# Design review: a minibinder against a PLAT domain-containing protein

The target was a PLAT domain-containing protein from a Flavobacteriales bacterium.

Target sequence: MNNLLTATLILAYLFLATACTKEQPEGDHAADITFRTDSSFTWRNDTVPLSDTLHIGINVSKGSDDIRSFFVDVAYDNGPRLRQDSVHVDSDPFTFVKTVITRDQAGTETWWFSVREYDGDITQRALTLTAQ

Starting binder sequence: DDDDDFWTVLTYKGKNYFFYQVKKDGGYRIYIFEIDDPQNIKIDIDKAKLVIDVTDESEFEVGKNKIEYVKLLQ

A model of the two together, with the target as the first chain:
């Protein structure tokens, strides 16, 4: 019976109905995440061997605001996102190499790379690897 | 404080959304954005379609009911 949770959510919605949307100032632009394509880096959605070692090379350049943090998450199949790395960033450009050991059973793994700027903006890219 | 925040991609009725939950002063602020490409996302925090402050975090797990917030845009 979900009556308590339902009542709580209804009260929270009524109390929190003051939603706001603000216009972005002119000249603002997001950070960029790009993947290294040189050498043996993994850089696109692909089929990969089981229990293999791969490297994903990440380059980040700032947008209008400085980069605050960089995050790596992984999700297996339809499972939850699991935080792998959390990095405070003090440089631009910022570079990172993620060493991935692919799963030992057939399925997918989606690798998420996120950048948060000091103004709260987020840039995120994903790669989905199908292990078989 | 960076580790207390939560974000993820949701799909509802054929549209993609970015759910972003930020820890604030004994509660959470929830932002909902419409997005095009779930694998290449650029979020401008000032262009959220919905912003809701939740002041009783003891009643909500992080990320719980995230689809219910997307439904508020309907």
């Amino acid at each position: 019976m979900n009556n308590l949770l339902t009542a709580t959510l209804i009260l929270a919605y009524l109390f929190l109905a003051t939603a706001c949307t603000k216009e972005q100032p002119e000249g603002d632009h997001a950070a960029d995440i790009t993947f290294r394509t040189d050498s043996s880096f993994t850089w696109r959605n692909d089929t990969v061997p089981l229990s293999d070692t791969l490297h994903i090379g990440i380059n980040v350049s700032k947008g209008s605001d400085d980069i605050r943090s960089f995050f790596v998450d992984v999700a297996y199949d339809n499972g939850p996102r699991l935080r792998q790395d959390s990095v405070h960033v003090d440089s631009d450009p910022f570079t990172f190499v993620k060493t991935v050991i692919t799963r030992d059973q057939a399925g997918t793994e989606t690798w998420w790379f996120s950048v948060r700027e000091y103004d709260g903006d987020i840039t995120q890219r994903a790669l989905t690897l199908t292990a078989q | 404080d960076d580790d207390d925040d939560f974000w993820t991609v949701l799909t509802y009725k054929g549209k993609n959304y970015f759910f972003y939950q930020v820890k604030k002063d004994g509660g959470y602020r929830i932002y909902i954005f419409e997005i095009d490409d779930p694998q290449n996302i650029k979020i401008d925090i000032d262009k959220a379609k919905l912003v809701i402050d939740v002041t009783d975090e003891s009643e909500f797990e992080v990320g719980k009911n995230k689809i219910e917030y997307v439904k508020l845009l309907q």

The structures and binding outcomes are all computer predictions, not measurements.

## 1. Mutant I52L

The I52L mutant was predicted to bind far worse than the starting design, which remained the current lead. Position 52, in the binder's fifth strand, made no lasting target contact with either side chain, so the contacts did not explain the loss. Moving the side chain's branch point may have disturbed the binder's own packing.

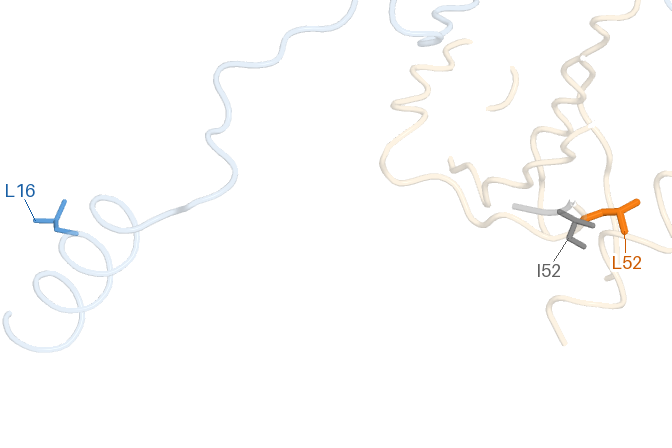
Binder change I52L near target L16, with the old side chain in gray, the new one in orange and the target in blue. Each close-up shows one of several predicted models, with close polar atoms joined by dashes; only those that persist from model to model count as bonds in the text.

## 2. Mutant P38L

Carrying P38L, the binder underperformed the current lead in predicted binding, and the change was dropped. The loop proline had only grazed target W112, and leucine merely brushed W112 and A126. Elsewhere, binder W7 and Q39 lost hydrogen bonds to target Q124 and N45, respectively, and binder V9 stopped packing against W112. Proline's rigidity may have helped position the surrounding structure.

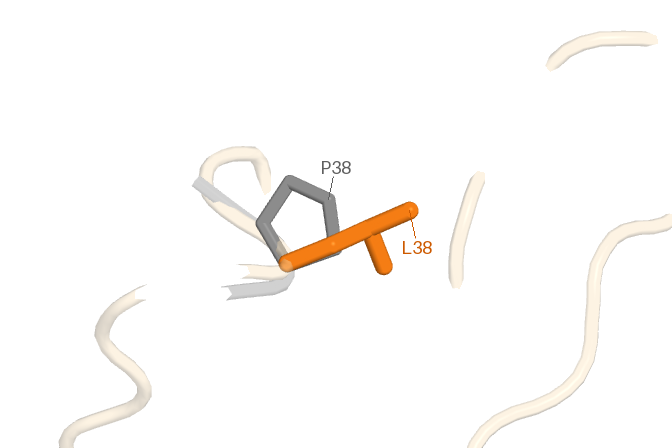
Binder change P38L, with no target residue near enough to be drawn.

## 3. Mutant Y69F

Introducing Y69F brought a predicted improvement in binding, and this mutant became the current lead. Neither residue at this helix position held a contact with the target, so removing the hydroxyl presumably acted indirectly. The binder shifted, bringing its F18 against target Q124 and its I41 against target W112. It gave up V9's packing on W112 and the hydrogen bonds from its W7 and Y20 to target Q124 and R116.

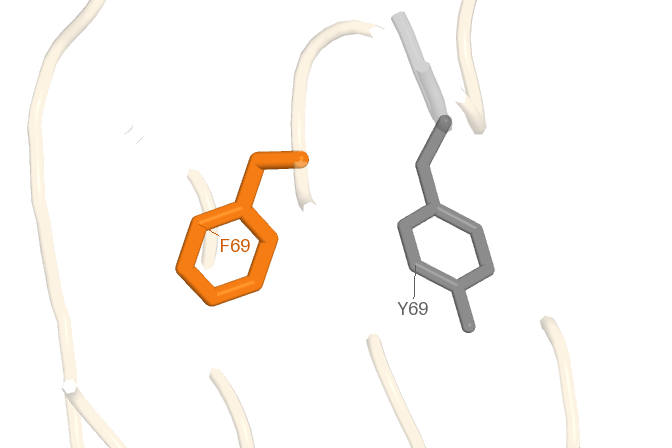
Binder change Y69F, with the old binder laid onto the new pose and no target residue near enough to be drawn.

## 4. Mutant V9E

Predicted binding under V9E was severely impaired, and valine stayed. In the binder's first strand, V9 had lightly touched target R81 and W112. Glutamate formed a salt bridge with R81 and a hydrogen bond to target Q124, but the binder moved and lost the F18 and I41 contacts gained with Y69F. The new polar bonds may not have repaid the cost of stripping water from a charge beside an aromatic surface.

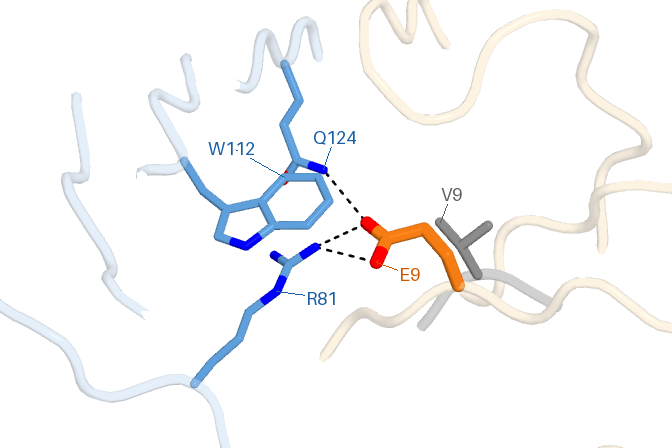
Binder change V9E beside target R81, W112 and Q124, with the old binder laid onto the new pose.

## 5. Mutant W7F

The W7F mutant was expected to bind far worse than the current lead and was set aside. Binder W7, in the first strand, had rested against target F71, R81, S114 and I122. The smaller phenylalanine lost I122, and in the shifted complex binder F18 and I41 left target Q124 and W112. Binder V9 and Y20 regained their original contacts, but the reduced packing elsewhere seemed to matter more in this sequence background.

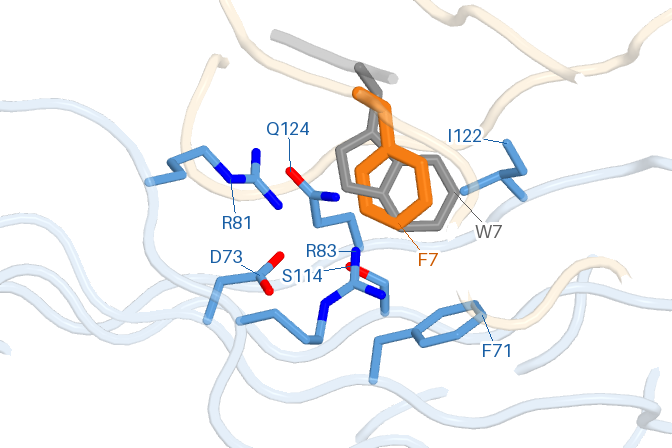
Binder change W7F among target residues including F71, R81, S114 and I122.

## 6. Mutant I41V

With I41V, the binder fell short of the current lead in modelled binding, so isoleucine was retained. This fourth-strand residue paired with target Q124 through a backbone hydrogen bond while its side chain lay against Q124 and W112. Valine kept the pairing but lost the packing, and binder F18 also slipped off Q124. Being one carbon shorter probably left it unable to cover that surface.

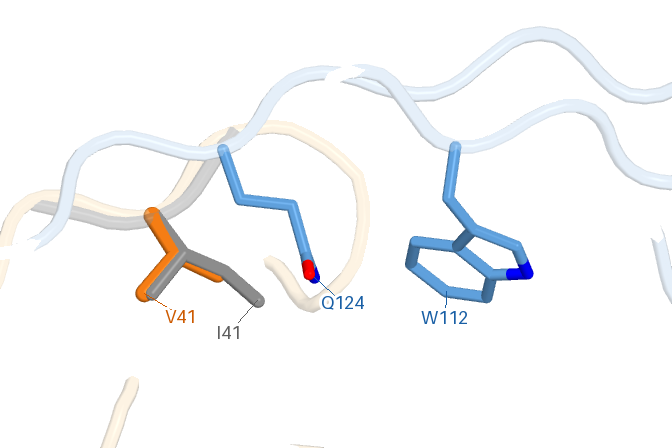
Binder change I41V beside target W112 and Q124.

## 7. Mutant D3Y, I41V, I43V

Combining D3Y, I41V and I43V gave a decline in predicted binding, and the current lead stood. In the binder's N-terminal loop, Y3 traded a salt bridge with target R83 for a backbone hydrogen bond, lay against target S69, F71, S86 and H88, and hydrogen-bonded to H88. In the fourth strand, V41 lost target W112, while V43 kept both backbone pairing and packing with target I122. I41V had been unfavorable alone and might have masked a benefit from the other changes.

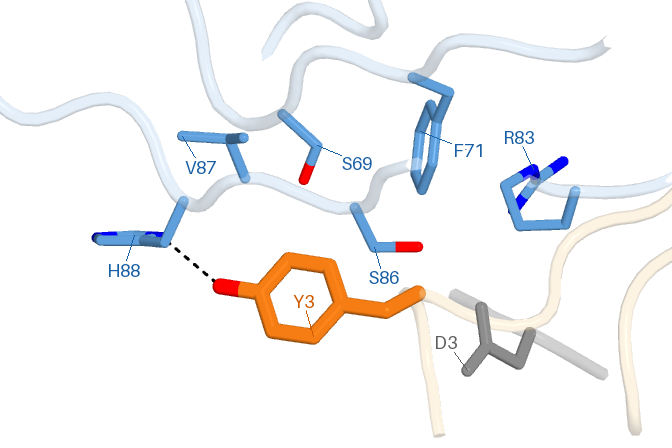
Binder change D3Y near target S69, F71, R83, S86, V87 and H88.

## 8. Mutant I45L

Binding under I45L was computed to be weaker, and the change was not kept. In the loop after the fourth strand, both residues packed against target G120 and made a backbone hydrogen bond to target D121. The binder shifted, however: its I41 stopped packing on target W112 and Q124, and its F18 left Q124, although its V9 and Y20 picked up contacts. Leucine's different shape may have displaced the adjoining strand.

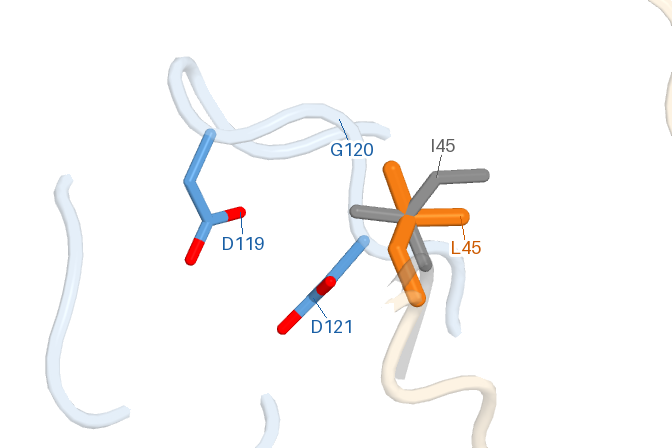
Binder change I45L beside target D119, G120 and D121.

## 9. Mutant K24E, I41V, I43V

The mutant with K24E, I41V and I43V was predicted to bind worse and did not replace the current lead. Binder position 24, in the second strand, had no persistent target contact with either charge, and V43 preserved the contacts with target I122. V41 lost its packing against target W112 and Q124. That was a plausible cause of the decline, which came despite restored hydrogen bonds from binder W7 to target S114 and Q124.

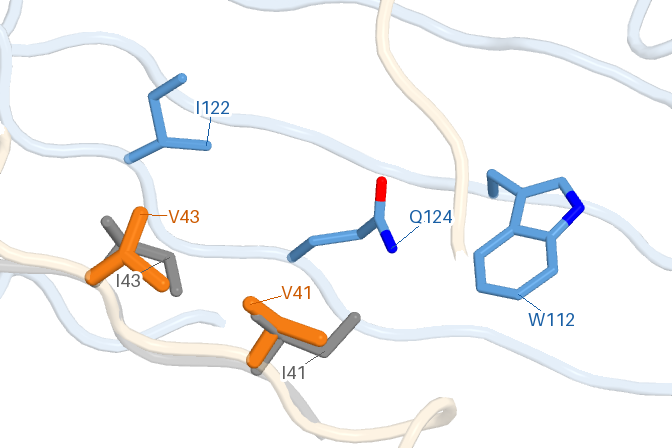
Binder changes I41V and I43V beside target W112, I122 and Q124.

## 10. Mutant N40D, I41V, I43L

Bearing N40D, I41V and I43L, the binder fell far behind the current lead in predicted binding, and none of these fourth-strand changes was kept. D40 leaned on target R125 as asparagine had, without forming a salt bridge. V41 and L43 held their backbone bonds to target Q124 and I122, but both lost their side-chain packing. Backbone pairing alone appeared insufficient, though the individual effects could not be separated.

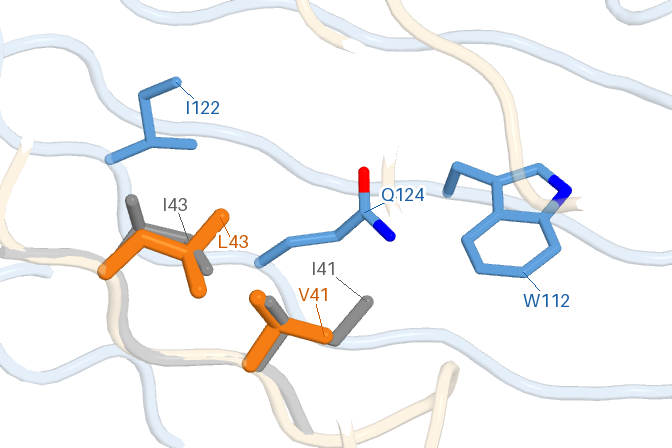
Binder changes I41V and I43L beside target W112, I122 and Q124.

## 11. Mutant D2E, D3S, I43Q

Introducing D2E, D3S and I43Q produced a steep decline in modelled binding, leaving the current lead in place. Binder E2 gave up a salt bridge with target R68 for contacts with S69, F71 and H88, and binder S3 could not keep the salt bridge with target R83. Q43 stayed paired with the backbone of target I122 but no longer packed against that residue. Both the lost charge pairs and a polar side chain facing a hydrophobic one could have contributed.

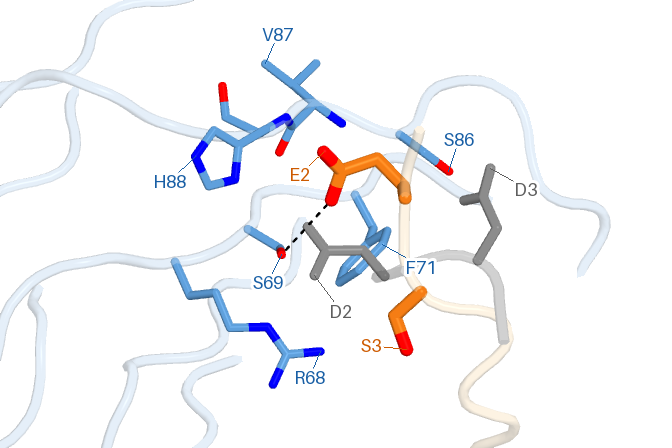
Binder changes D2E and D3S near target residues including R68, S69, F71 and H88, with the old binder laid onto the new pose.

## 12. Mutant Y20E

Predicted binding under Y20E was roughly preserved, and the current lead kept its tyrosine. This second-strand position exchanged packing against target I122 for a salt bridge with target R116, while binder I41 lost its packing on target Q124. The charge pair may have about balanced the lost contact.

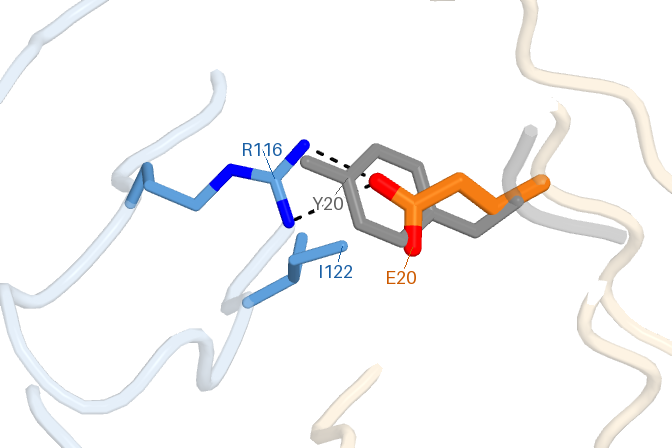
Binder change Y20E beside target R116 and I122, with the old binder laid onto the new pose.

## 13. Mutant W7F, I43V, D44N

The mutant with W7F, I43V and D44N was predicted to bind better and became the current lead. Binder D44, in the fourth strand, had sat near the like charges of target D28 and D121. Neutral N44 hydrogen-bonded to D121 and the backbone of target D119, and nestled against G120 and D121. Binder V43 kept its contacts with target I122. This time F7 reached I122 as well as target F71 and S114, and made a backbone hydrogen bond to target R81. Binder D5 switched its salt bridge from target R116 to R68.

Relief of charge repulsion was an attractive explanation, since W7F alone had fared badly, but no mutant isolated D44N.

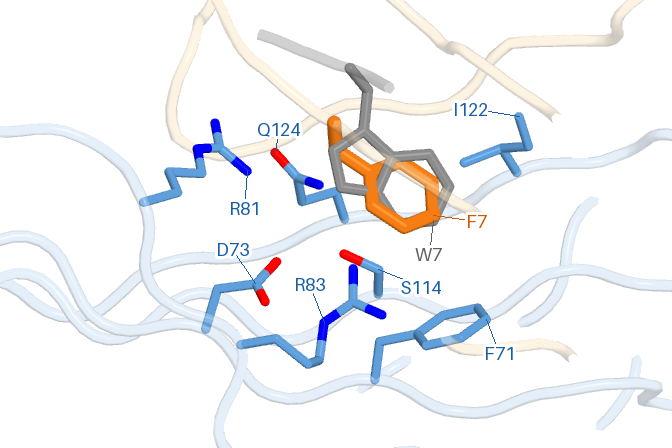
Binder change W7F among target residues including F71, R81, S114 and I122.

## 14. Mutant F7Y, N44K, I45W

Carrying F7Y, N44K and I45W, the binder greatly underperformed the current lead in computed binding and was discarded. Binder Y7 hydrogen-bonded to target D73 and S114 but left F71 and I122. K44 formed a salt bridge with target D28 at the expense of the hydrogen bonds to D119 and D121, and W45 spread over target R116, G120 and I122. The new contacts seemed a poor exchange for those of F7 and N44, though no single change could be blamed.

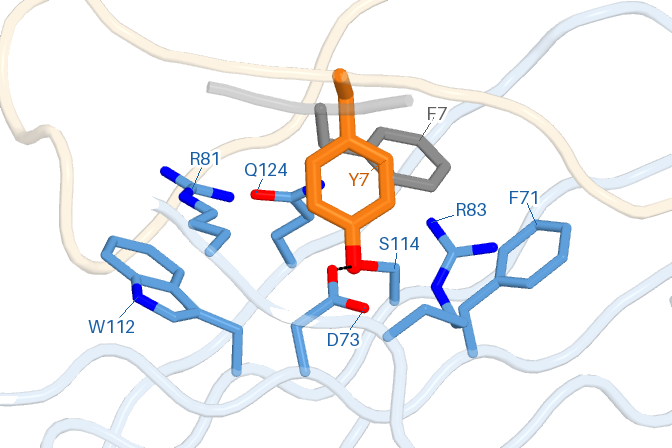
Binder change F7Y among target residues including F71, D73, R81, S114 and Q124.

## 15. Mutant D5E

Introducing D5E gave no clear shift in predicted binding, so aspartate stayed. The longer loop side chain formed salt bridges with both target R68 and R116, where aspartate had reached only R68, and the contacts with target F71 and R83 persisted. Binder F7 lost its backbone hydrogen bond to target R81, which may have offset the gain.

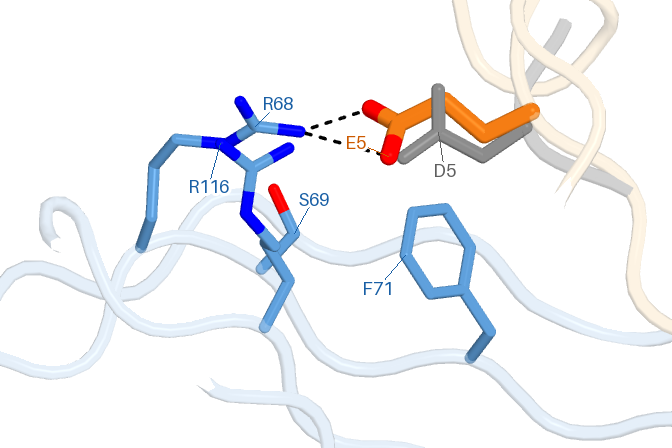
Binder change D5E near target R68, S69, F71 and R116.

## 16. Mutant D3Y

Predicted binding under D3Y was improved, and the change was carried forward. In the current lead, binder D3 had only skimmed target R83 and S86, leaving no salt bridge to sacrifice. Tyrosine lay against target R68, S69, F71 and H88 and hydrogen-bonded to H88, while binder D1 also settled against H88. The ring probably helped by covering surface that aspartate had left unused. In mutant 7, the same change had come with I41V and I43V in a different background.

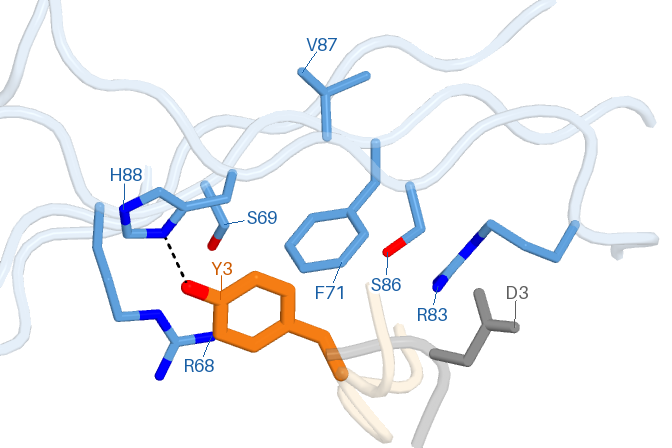
Binder change D3Y near target residues including R68, S69, F71 and H88.

## The best design and what the target favors

The best design carried D3Y, W7F, I43V, D44N and Y69F. It was predicted to bind far better than the starting binder, with a confidently modelled interface.

Final binder sequence: DDYDDFFTVLTYKGKNYFFYQVKKDGGYRIYIFEIDDPQNIKVNIDKAKLVIDVTDESEFEVGKNKIEFVKLLQ

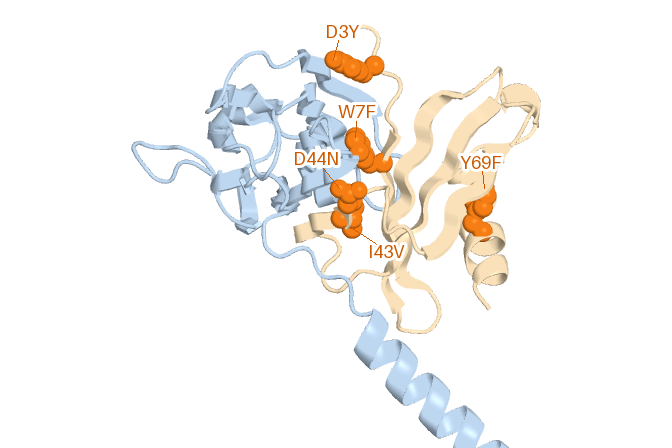
The whole final complex, with the target in pale blue, the binder in pale orange and the side chains that differ from the start as orange spheres.

The predictions favor a binder strand paired with the target's backbone, joining binder positions 39, 41, 43 and 45 to target A126, Q124, I122 and G120. Along it, they favor beta-branched side chains: isoleucine at 41 and 45, and isoleucine or valine at 43. Binder K42 supplied a salt bridge to target D32, though it was never varied. At 44, a neutral hydrogen-bonding residue appears to suit the acidic target loop, on the evidence of combined changes only.

Beside that strand, the predictions favor aromatic cover: tyrosine at binder position 3 against target F71 and H88, and a ring at 7 that reaches both target F71 and I122. Phenylalanine managed this only in designs that also had I43V and D44N. Binder position 5 accepted either acidic residue, and 20 accepted tyrosine or glutamate.

The predictions argue against glutamate at binder position 9, valine at 41 and leucine at 45, and against assuming that an added salt bridge will repay lost packing. They also favor keeping binder P38, I52 and F69, which mattered despite having little or no contact with the target.